The starting design is a 68-residue minibinder against [ribosomal protein bS18]-alanine N-acetyltransferase from Gammaproteobacteria, and it sits with its second strand paired alongside a strand of the target. All structures and binding effects described here are computed, and none is measured by experiment.

Target sequence: MEHADIDTVLEIEGAAYQFPWSRQIFSDCLMAGYLSSVLDTGSRIIGYSILSTAAAEAHILNLCIEPDCQRQGYGQQMLDHLLEYADAVGVERMFLEVRPSNDAAIQLYENAGFVQLGIRKSYYRAAEGREDALVLVLENVSGAADLE

Starting binder sequence: VPRFVYFDVPNSREGIVFRSSFLVPSARAARRLIRLFRRLYRRREAAGKGPPIEEIRFRMVRLEDALQ

Structure prediction before any mutation:
């Protein structure tokens, strides 16, 4: 992800989420040195991800495929890209939060070997009150990166 | 001087590319990470699990030049 990509990423973010990240949040992620990726067809960006790494741990902060391109395997390909990076830099465990209502994302992560570690109560904003976050963990990044 | 490392990894679907970046504190750190990733992708190519290493492109850009 280059700085010039952020406007396009914000369009996808706004279309995909009720409570999208701001431009400043994406800019801060680039400046923090997080692995910032886009999936590019040569004509347009169709997805992006932000991965934070510290020591032997990583955190998927955002992973999004544009709504019109979902359920075509692009989410899995993005996740595989993150696992390859994480394995290369010595990450052993990968974490994320996901809305319990996000069945597609939960299925993606469970198919990759993520398991539920816990719950963060009232973590997410919602239209009426708040929604909990499921905390998912992948305990063996190197084993998952070697799938196939 | 901090550097952005950009790298492009071809997807298995023709014409689709992962365009990735990370910021490192120096050109030396950038070169070290580029060597690490070249070793990773060579290993994956040899196992039939990754693109040809010559199709993976790396660029290093000064922080100030990346903020245009």
């Amino acid at each position: 992800m280059e700085h010039a990509d952020i406007d396009t990423v914000l369009e996808i973010e706004g279309a995909a989420y009720q409570f999208p990240w701001s431009r400043q949040i994406f800019s801060d992620c680039l400046m923090a040195g997080y692995l910032s990726s886009v999936l590019d067809t040569g004509s347009r960006i169709i997805g992006y991800s932000i991965l934070s790494t510290a020591a032997a741990e990583a955190h998927i902060l955002n992973l999004c495929i544009e709504p019109d391109c979902q359920r075509q395997g692009y989410g899995q390909q993005m996740l595989d890209h993150l696992l390859e990076y994480a394995d290369a830099v010595g990450v052993e465990r990968m974490f994320l939060e996901v809305r319990p209502s996000n069945d597609a994302a939960i299925q993606l992560y469970e198919n990759a070997g993520f398991v539920q570690l816990g719950i963060r109560k009232s973590y997410y904003r919602a239209a009426e009150g708040r929604e909990d976050a499921l905390v998912l963990v992948l305990e063996n990044v190197s084993g998952a990166a070697d799938l196939e | 001087v901090p550097r952005f490392v950009y790298f492009d990894v071809p997807n298995s679907r023709e014409g689709i590319v992962f365009r990735s970046s990370f910021l490192v504190p120096s050109a030396r750190a950038a070169r070290r990470l580029i060597r690490l990733f070249r070793r990773l992708y060579r290993r994956r190519e040899a196992a039939g699990k990754g693109p040809p290493i010559e199709e993976i492109r790396f660029r290093m850009v000064r922080l100030e030049d990346a903020l245009q």

Binder residues Val17, Arg19 and Ser21 form backbone hydrogen bonds with target Asp40, Val38 and Ser36, respectively. The binder loop preceding this strand lies against target Tyr74 and Gln77, while the binder's first helix meets the target helix bearing Glu84, Tyr85 and Ala88. Each mutant makes one change to the current lead, the best binder so far, which is initially the starting design.

## Mutant 1: p.Arg19Leu

Leucine replaces binder Arg19, which forms salt bridges with target Glu2, Asp5 and Asp40. The change is predicted to be very harmful and is dropped. Leu19 keeps the backbone pairing and still rests against target Val38 and Asp40, but the salt bridges disappear. The likely cost is a hydrocarbon side chain left among acidic groups whose charge it cannot offset.

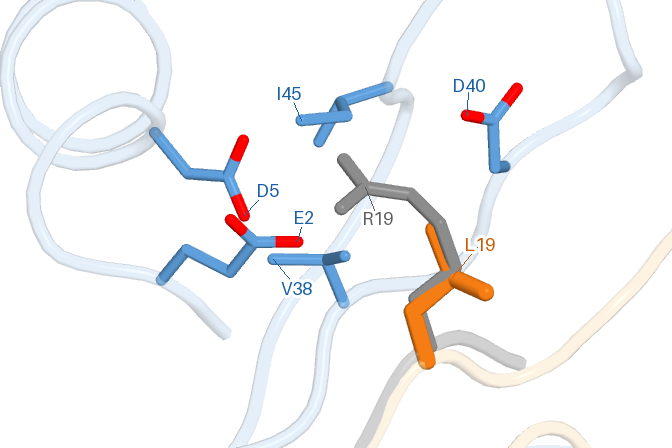
The p.Arg19Leu site, with the old side chain in gray, the new one in orange, and target Glu2, Asp5, Val38, Asp40 and Ile45 in blue. These views use one predicted model apiece and draw its polar contacts as dashes; the discussion ignores those that don't recur across predictions.

## Mutant 2: p.Ser21Val

Binder Ser21, whose hydroxyl hydrogen-bonds to the backbone of target Met1, becomes valine. This mutant comes out far behind in the prediction. Valine touches target Met1 and Ser36 and preserves the strand pairing, but it has no hydroxyl. Nonpolar contact appears to be a poor substitute for the lost hydrogen bond.

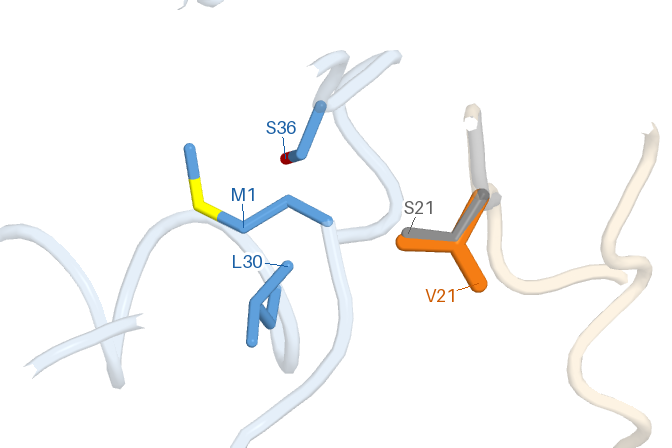
The p.Ser21Val change beside target Met1, Leu30 and Ser36.

## Mutant 3: p.Arg19Gln

Glutamine takes the place of binder Arg19, the partner of target Glu2, Asp5 and Asp40. The change is predicted to be harmful. Only the backbone bonds to target Met1 and Val38 remain, suggesting that polarity without charge is insufficient at this acidic patch.

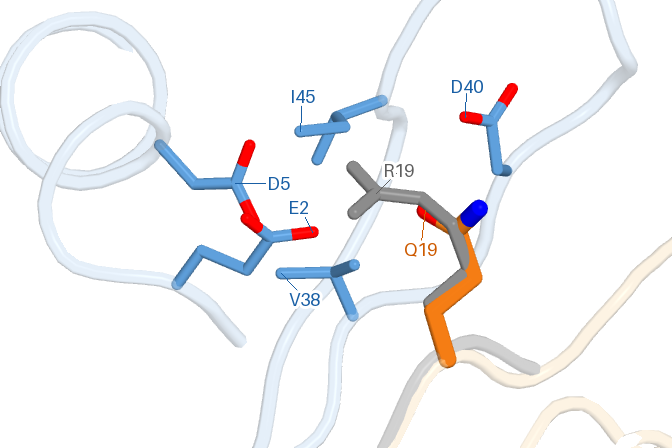
The p.Arg19Gln change with target Glu2, Asp5, Val38 and Asp40.

## Mutant 4: p.Phe37Tyr

In the binder's first helix, Phe37 lies against target Tyr85 and Ala88, and tyrosine adds a hydroxyl to its ring. The prediction puts this mutant behind the current lead. Tyr37 touches the same residues, so the contacts do not explain the result, although a polar group may be costly in this largely nonpolar spot.

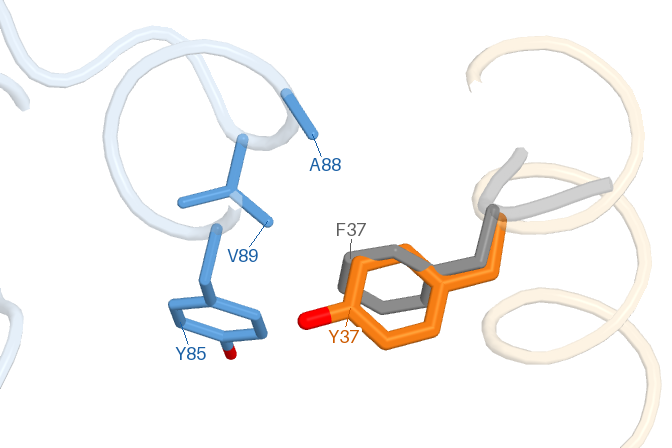
The p.Phe37Tyr change near target Tyr85, Ala88 and Val89.

## Mutant 5: p.Arg13Val

Valine replaces binder Arg13, a loop residue that lies against target Tyr74 and hydrogen-bonds to it and to the backbone of target Gln72. The predicted effect is harmful. Val13 only grazes target Gln77, and binder Lys49 loses its bond to the backbone of target Asp146. Valine probably lacks both the reach and the hydrogen-bond donors that this position uses.

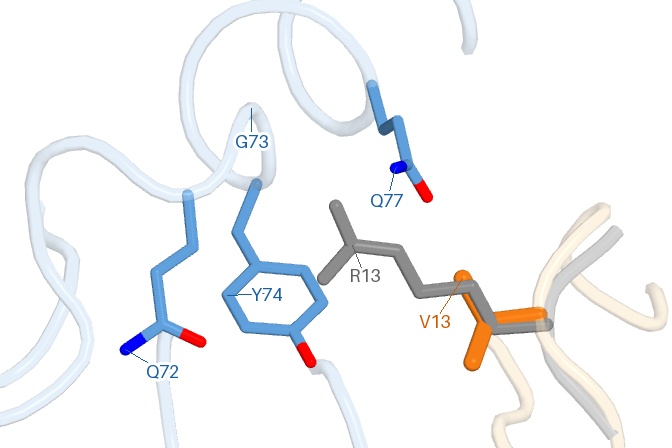
The p.Arg13Val change with target Gln72, Gly73, Tyr74 and Gln77.

## Mutant 6: p.Arg19Tyr

Binder Arg19, salt-bridged to the target's acidic patch, becomes tyrosine. The mutant comes out behind in the prediction. The ring contacts target Val38 and Asp40 but forms no salt bridge, and binder Arg13 loses its hydrogen bond to target Tyr74. Aromatic bulk apparently cannot stand in for positive charge.

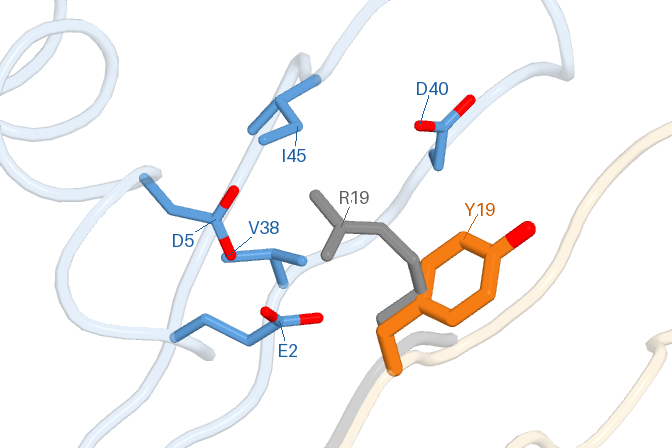
The p.Arg19Tyr change among target Glu2, Asp5, Val38 and Asp40.

## Mutant 7: p.Val17Leu

Leucine is substituted for binder Val17, which pairs through its backbone with target Asp40. The change is predicted to be harmless but brings no gain, so the starting design remains the current lead. The pairing persists, though binder Ile16 loses contact with target Thr41. A main-chain interaction presumably depends little on which of these similar side chains is present.

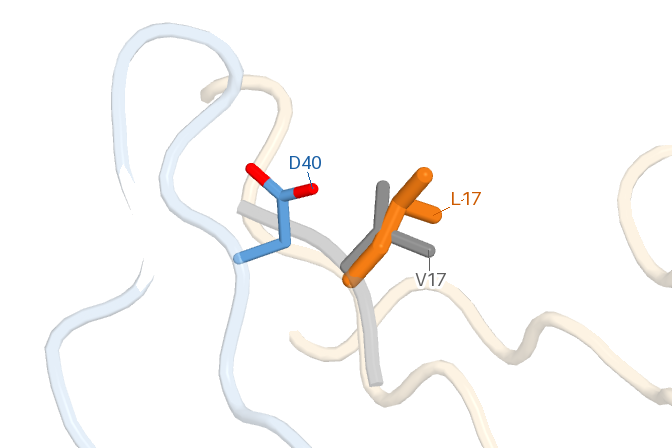
The p.Val17Leu change next to target Asp40.

## Mutant 8: p.Ile16Gln

Binder Ile16, a loop residue resting on target Leu39, Thr41 and Tyr74, becomes glutamine. This mutant comes out ahead in the prediction and becomes the current lead. Gln16 gives up Leu39, keeps the other contacts and adds a hydrogen bond to Tyr74. Nearby, binder Asn11 now touches target Leu39, and binder Ser12 hydrogen-bonds to target Gln77. The gain may reflect a better polar fit across the loop.

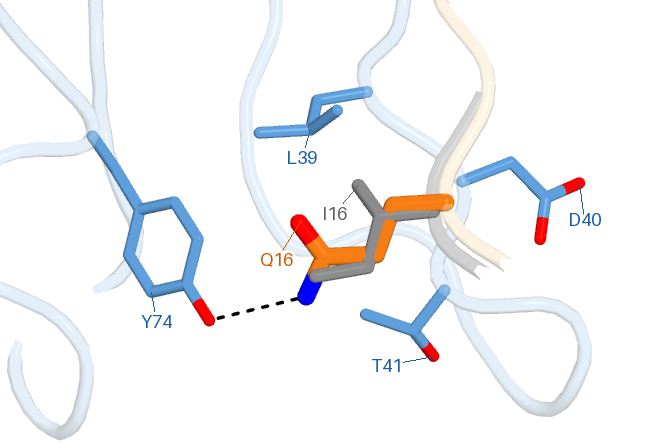
The p.Ile16Gln change with target Leu39, Asp40, Thr41 and Tyr74.

## Mutant 9: p.Arg19Lys

Lysine replaces binder Arg19, which still bridges to target Glu2, Asp5 and Asp40. The mutant comes out about level in the prediction and is not carried forward. Lys19 retains the backbone bonds and a salt bridge to Asp40 alone. Keeping a positive charge here thus seems more important than reproducing every contact of arginine.

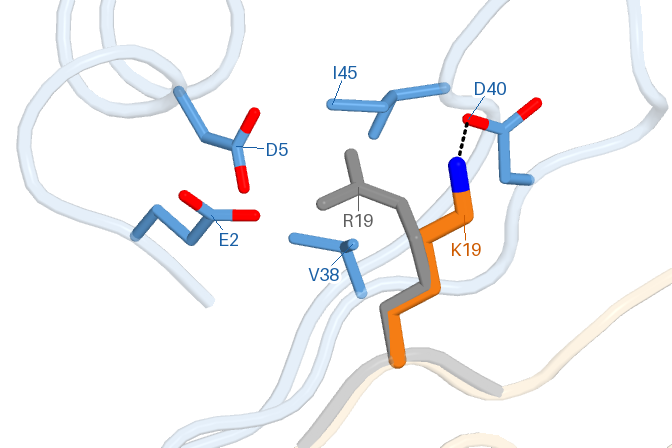
The p.Arg19Lys change beside target Glu2, Asp5, Val38 and Asp40.

## Mutant 10: p.Phe18Ile

Binder Phe18, which projects from the paired strand onto target Leu39, Gln77, Met78 and His81, becomes isoleucine. The change is predicted to be harmless, without displacing the current lead. Ile18 reaches only Met78 and His81, and binder Val9, Asn11 and Ser20 also lose some packing. A smaller hydrophobic residue may cover the essential part of this surface.

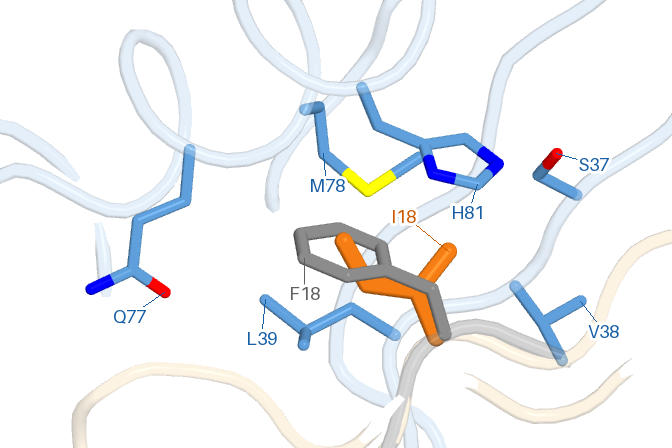
The p.Phe18Ile change with target Leu39, Gln77, Met78 and His81.

## Mutant 11: p.Asn11Asp

Aspartate replaces binder Asn11, which touches target Leu39 and hydrogen-bonds to target Gln77. The prediction places this mutant behind. Asp11 makes only marginal contact with either residue. Although similar in size to asparagine, it lacks the amide donor, and its charge is probably unwelcome beside a leucine.

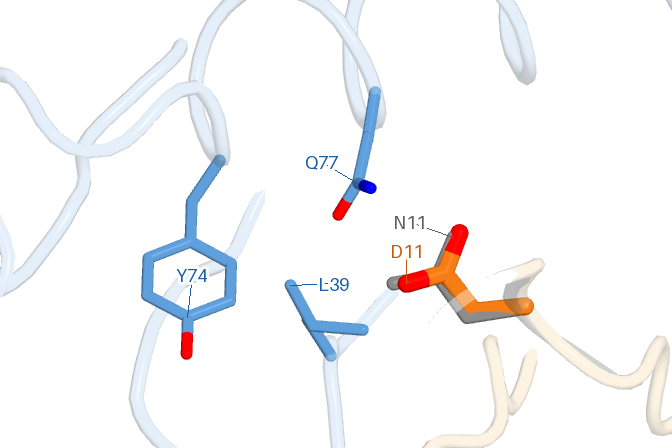
The p.Asn11Asp change near target Leu39, Tyr74 and Gln77.

## Mutant 12: p.Ala66Ser

Ala66, in the binder's second helix, just brushes target His3 and is changed to serine. The predicted effect is neutral, and alanine stays. Ser66 is equally peripheral, which may explain the tolerance. Binder Phe4, Val9 and Leu40 lose some packing at no evident cost.

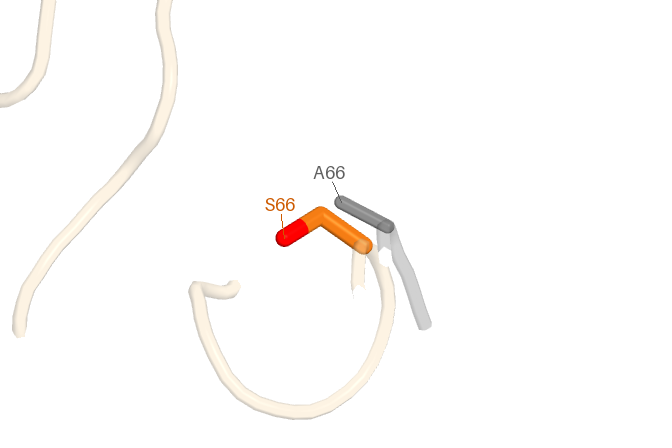
The p.Ala66Ser change, with no target residue near enough to be drawn.

## Mutant 13: p.Leu36Tyr

Tyrosine replaces binder Leu36, a first-helix residue at the fringe of target Ala88 and Val89. The mutant is roughly even with the current lead in the prediction and is not kept. Tyr36 gains a hydrogen bond to the backbone of Ala88, while binder Val9 loses contact with target His81. A bond at the rim may add little because water can satisfy the same groups.

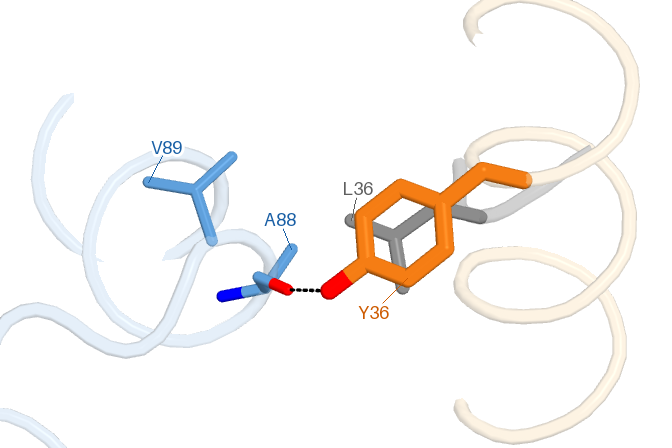
The p.Leu36Tyr change beside target Ala88 and Val89.

## Mutant 14: p.Gly15Tyr

Binder Gly15, a loop residue in faint contact with target Asp40, Thr41 and Gly42, becomes tyrosine. This change is predicted to be harmful. Tyr15 merely skims Asp40, binder Asn11 loses contact with target Leu39, and binder Ser12 and Arg13 lose their hydrogen bonds to target Gln77 and Tyr74, respectively. Glycine's backbone freedom may allow the loop shape that positions these neighbours.

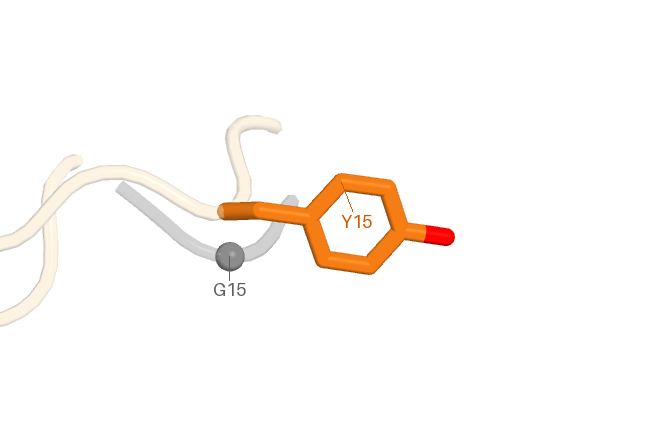
The p.Gly15Tyr change, with no target residue within drawing distance.

## Mutant 15: p.Leu23Tyr

Tyrosine is placed at binder Leu23, a second-strand residue leaning on target Met31. The change is predicted to be harmless, and the current lead stands. Tyr23 keeps the Met31 contact, suggesting that either side chain can cover it. Elsewhere, binder Leu40 and Arg44 gain packing while binder Val9 and Gln16 lose some.

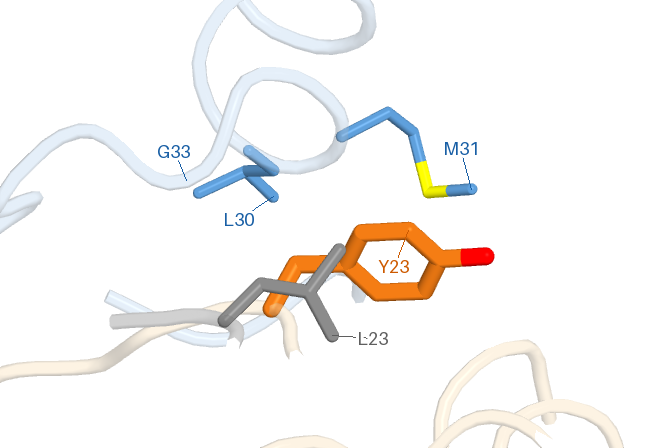
The p.Leu23Tyr change with target Leu30, Met31 and Gly33.

## Mutant 16: p.Phe37Leu

Leucine replaces binder Phe37, which in the current lead contacts target Tyr85, Ala88 and Val89. The change is predicted to be helpful and is carried forward with p.Ile16Gln. Leu37 touches only Tyr85, and binder Val9 loses target His81. However, binder Ser21 gains a hydrogen bond to the backbone of target Ser36, and binder Phe22 reaches target Gly33 and Tyr34. A smaller nonpolar residue may let the binder settle more comfortably, which would also fit the poorer result with tyrosine.

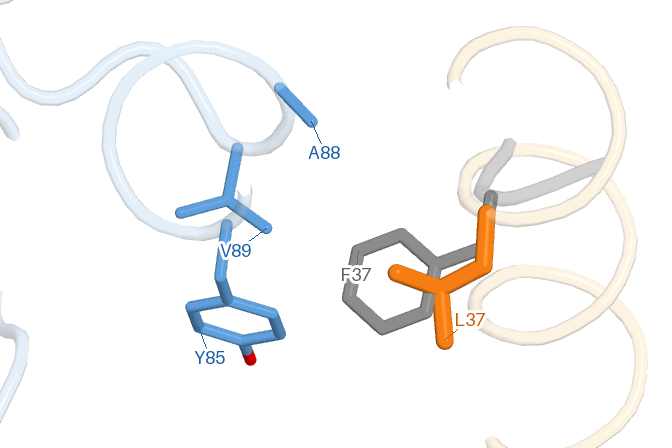
The p.Phe37Leu change near target Tyr85, Ala88 and Val89.

## Mutant 17: p.Arg19Ser

Binder Arg19, which touches target Val38 and bridges to the acidic patch, is shortened to serine. The mutant comes out behind in the prediction and is set aside. Ser19 keeps only the backbone pairing with target Met1 and Val38. As with the other uncharged replacements, the missing positive charge is the likely cause.

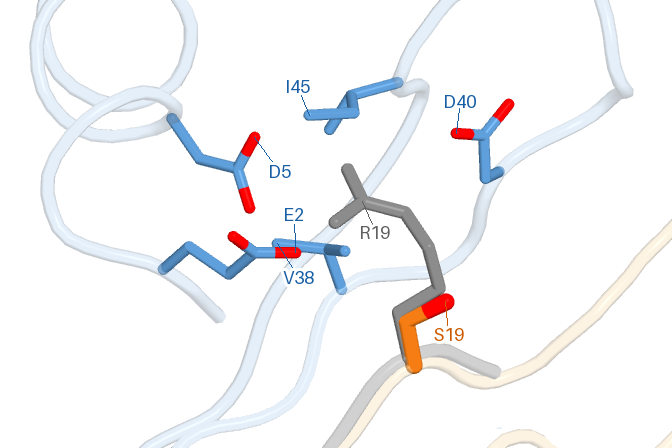
The p.Arg19Ser change with target Glu2, Asp5, Val38 and Asp40.

## Mutant 18: p.Leu40Tyr

Tyrosine replaces binder Leu40, a first-helix residue lying against target Glu84 and Ala88. This mutant comes out ahead in the prediction and becomes the current lead. Tyr40 keeps those contacts and extends to target Asp87, with which it forms a hydrogen bond. Binder Tyr41 now hydrogen-bonds to Glu84, and binder Phe7 and Val9 touch target His81, although the contacts recently gained by binder Ser21 and Phe22 lapse. Tyrosine probably suits this site by offering both a packing surface and a donor for a carboxylate.

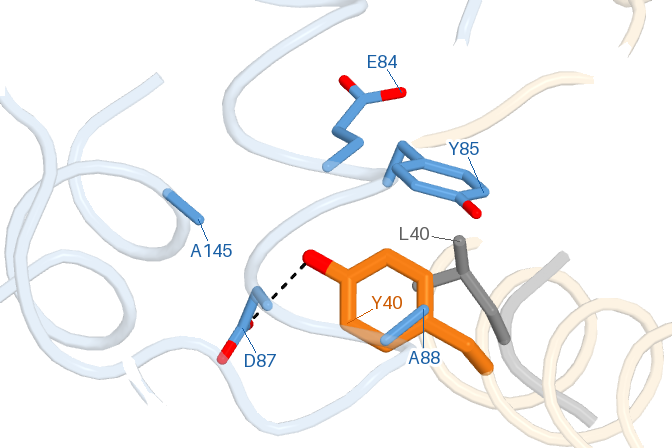
The p.Leu40Tyr change with target Glu84, Tyr85, Asp87 and Ala88.

## The resulting design and the target's preferences

The best design overall is p.Ile16Gln + p.Phe37Leu + p.Leu40Tyr. It comes out far ahead of the starting design in the prediction, and its interface is modelled with confidence.

Final binder sequence: VPRFVYFDVPNSREGQVFRSSFLVPSARAARRLIRLLRRYYRRREAAGKGPPIEEIRFRMVRLEDALQ

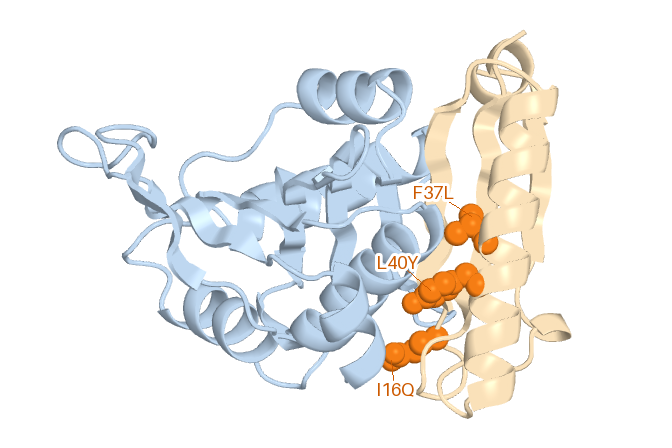
The whole final complex, with the target in pale blue, the binder in pale orange and the side chains that differ from the start as orange spheres.

The predictions favor a binder strand paired with the target from Ser36 to Asp40. On that strand, they favor a positive residue at binder position 19, facing target Glu2, Asp5 and Asp40, and serine at position 21, bonded to the backbone of target Met1. Binder positions 17, 18 and 23 tolerate the hydrophobic or aromatic alternatives tried.

In the binder loop, the favored residues are Asn11, Arg13 and Gln16, which offer hydrogen bonds around target Tyr74 and Gln77, together with a flexible Gly15. In the binder's first helix, the preference is for leucine over an aromatic ring at position 37, against target Tyr85, and for tyrosine at position 40, within reach of target Asp87.

The binder changes to avoid, according to the predictions, are loss of charge at position 19, especially to leucine, valine in place of the hydrogen-bonding residues at 13 and 21, aspartate at 11, and tyrosine at 15 or 37.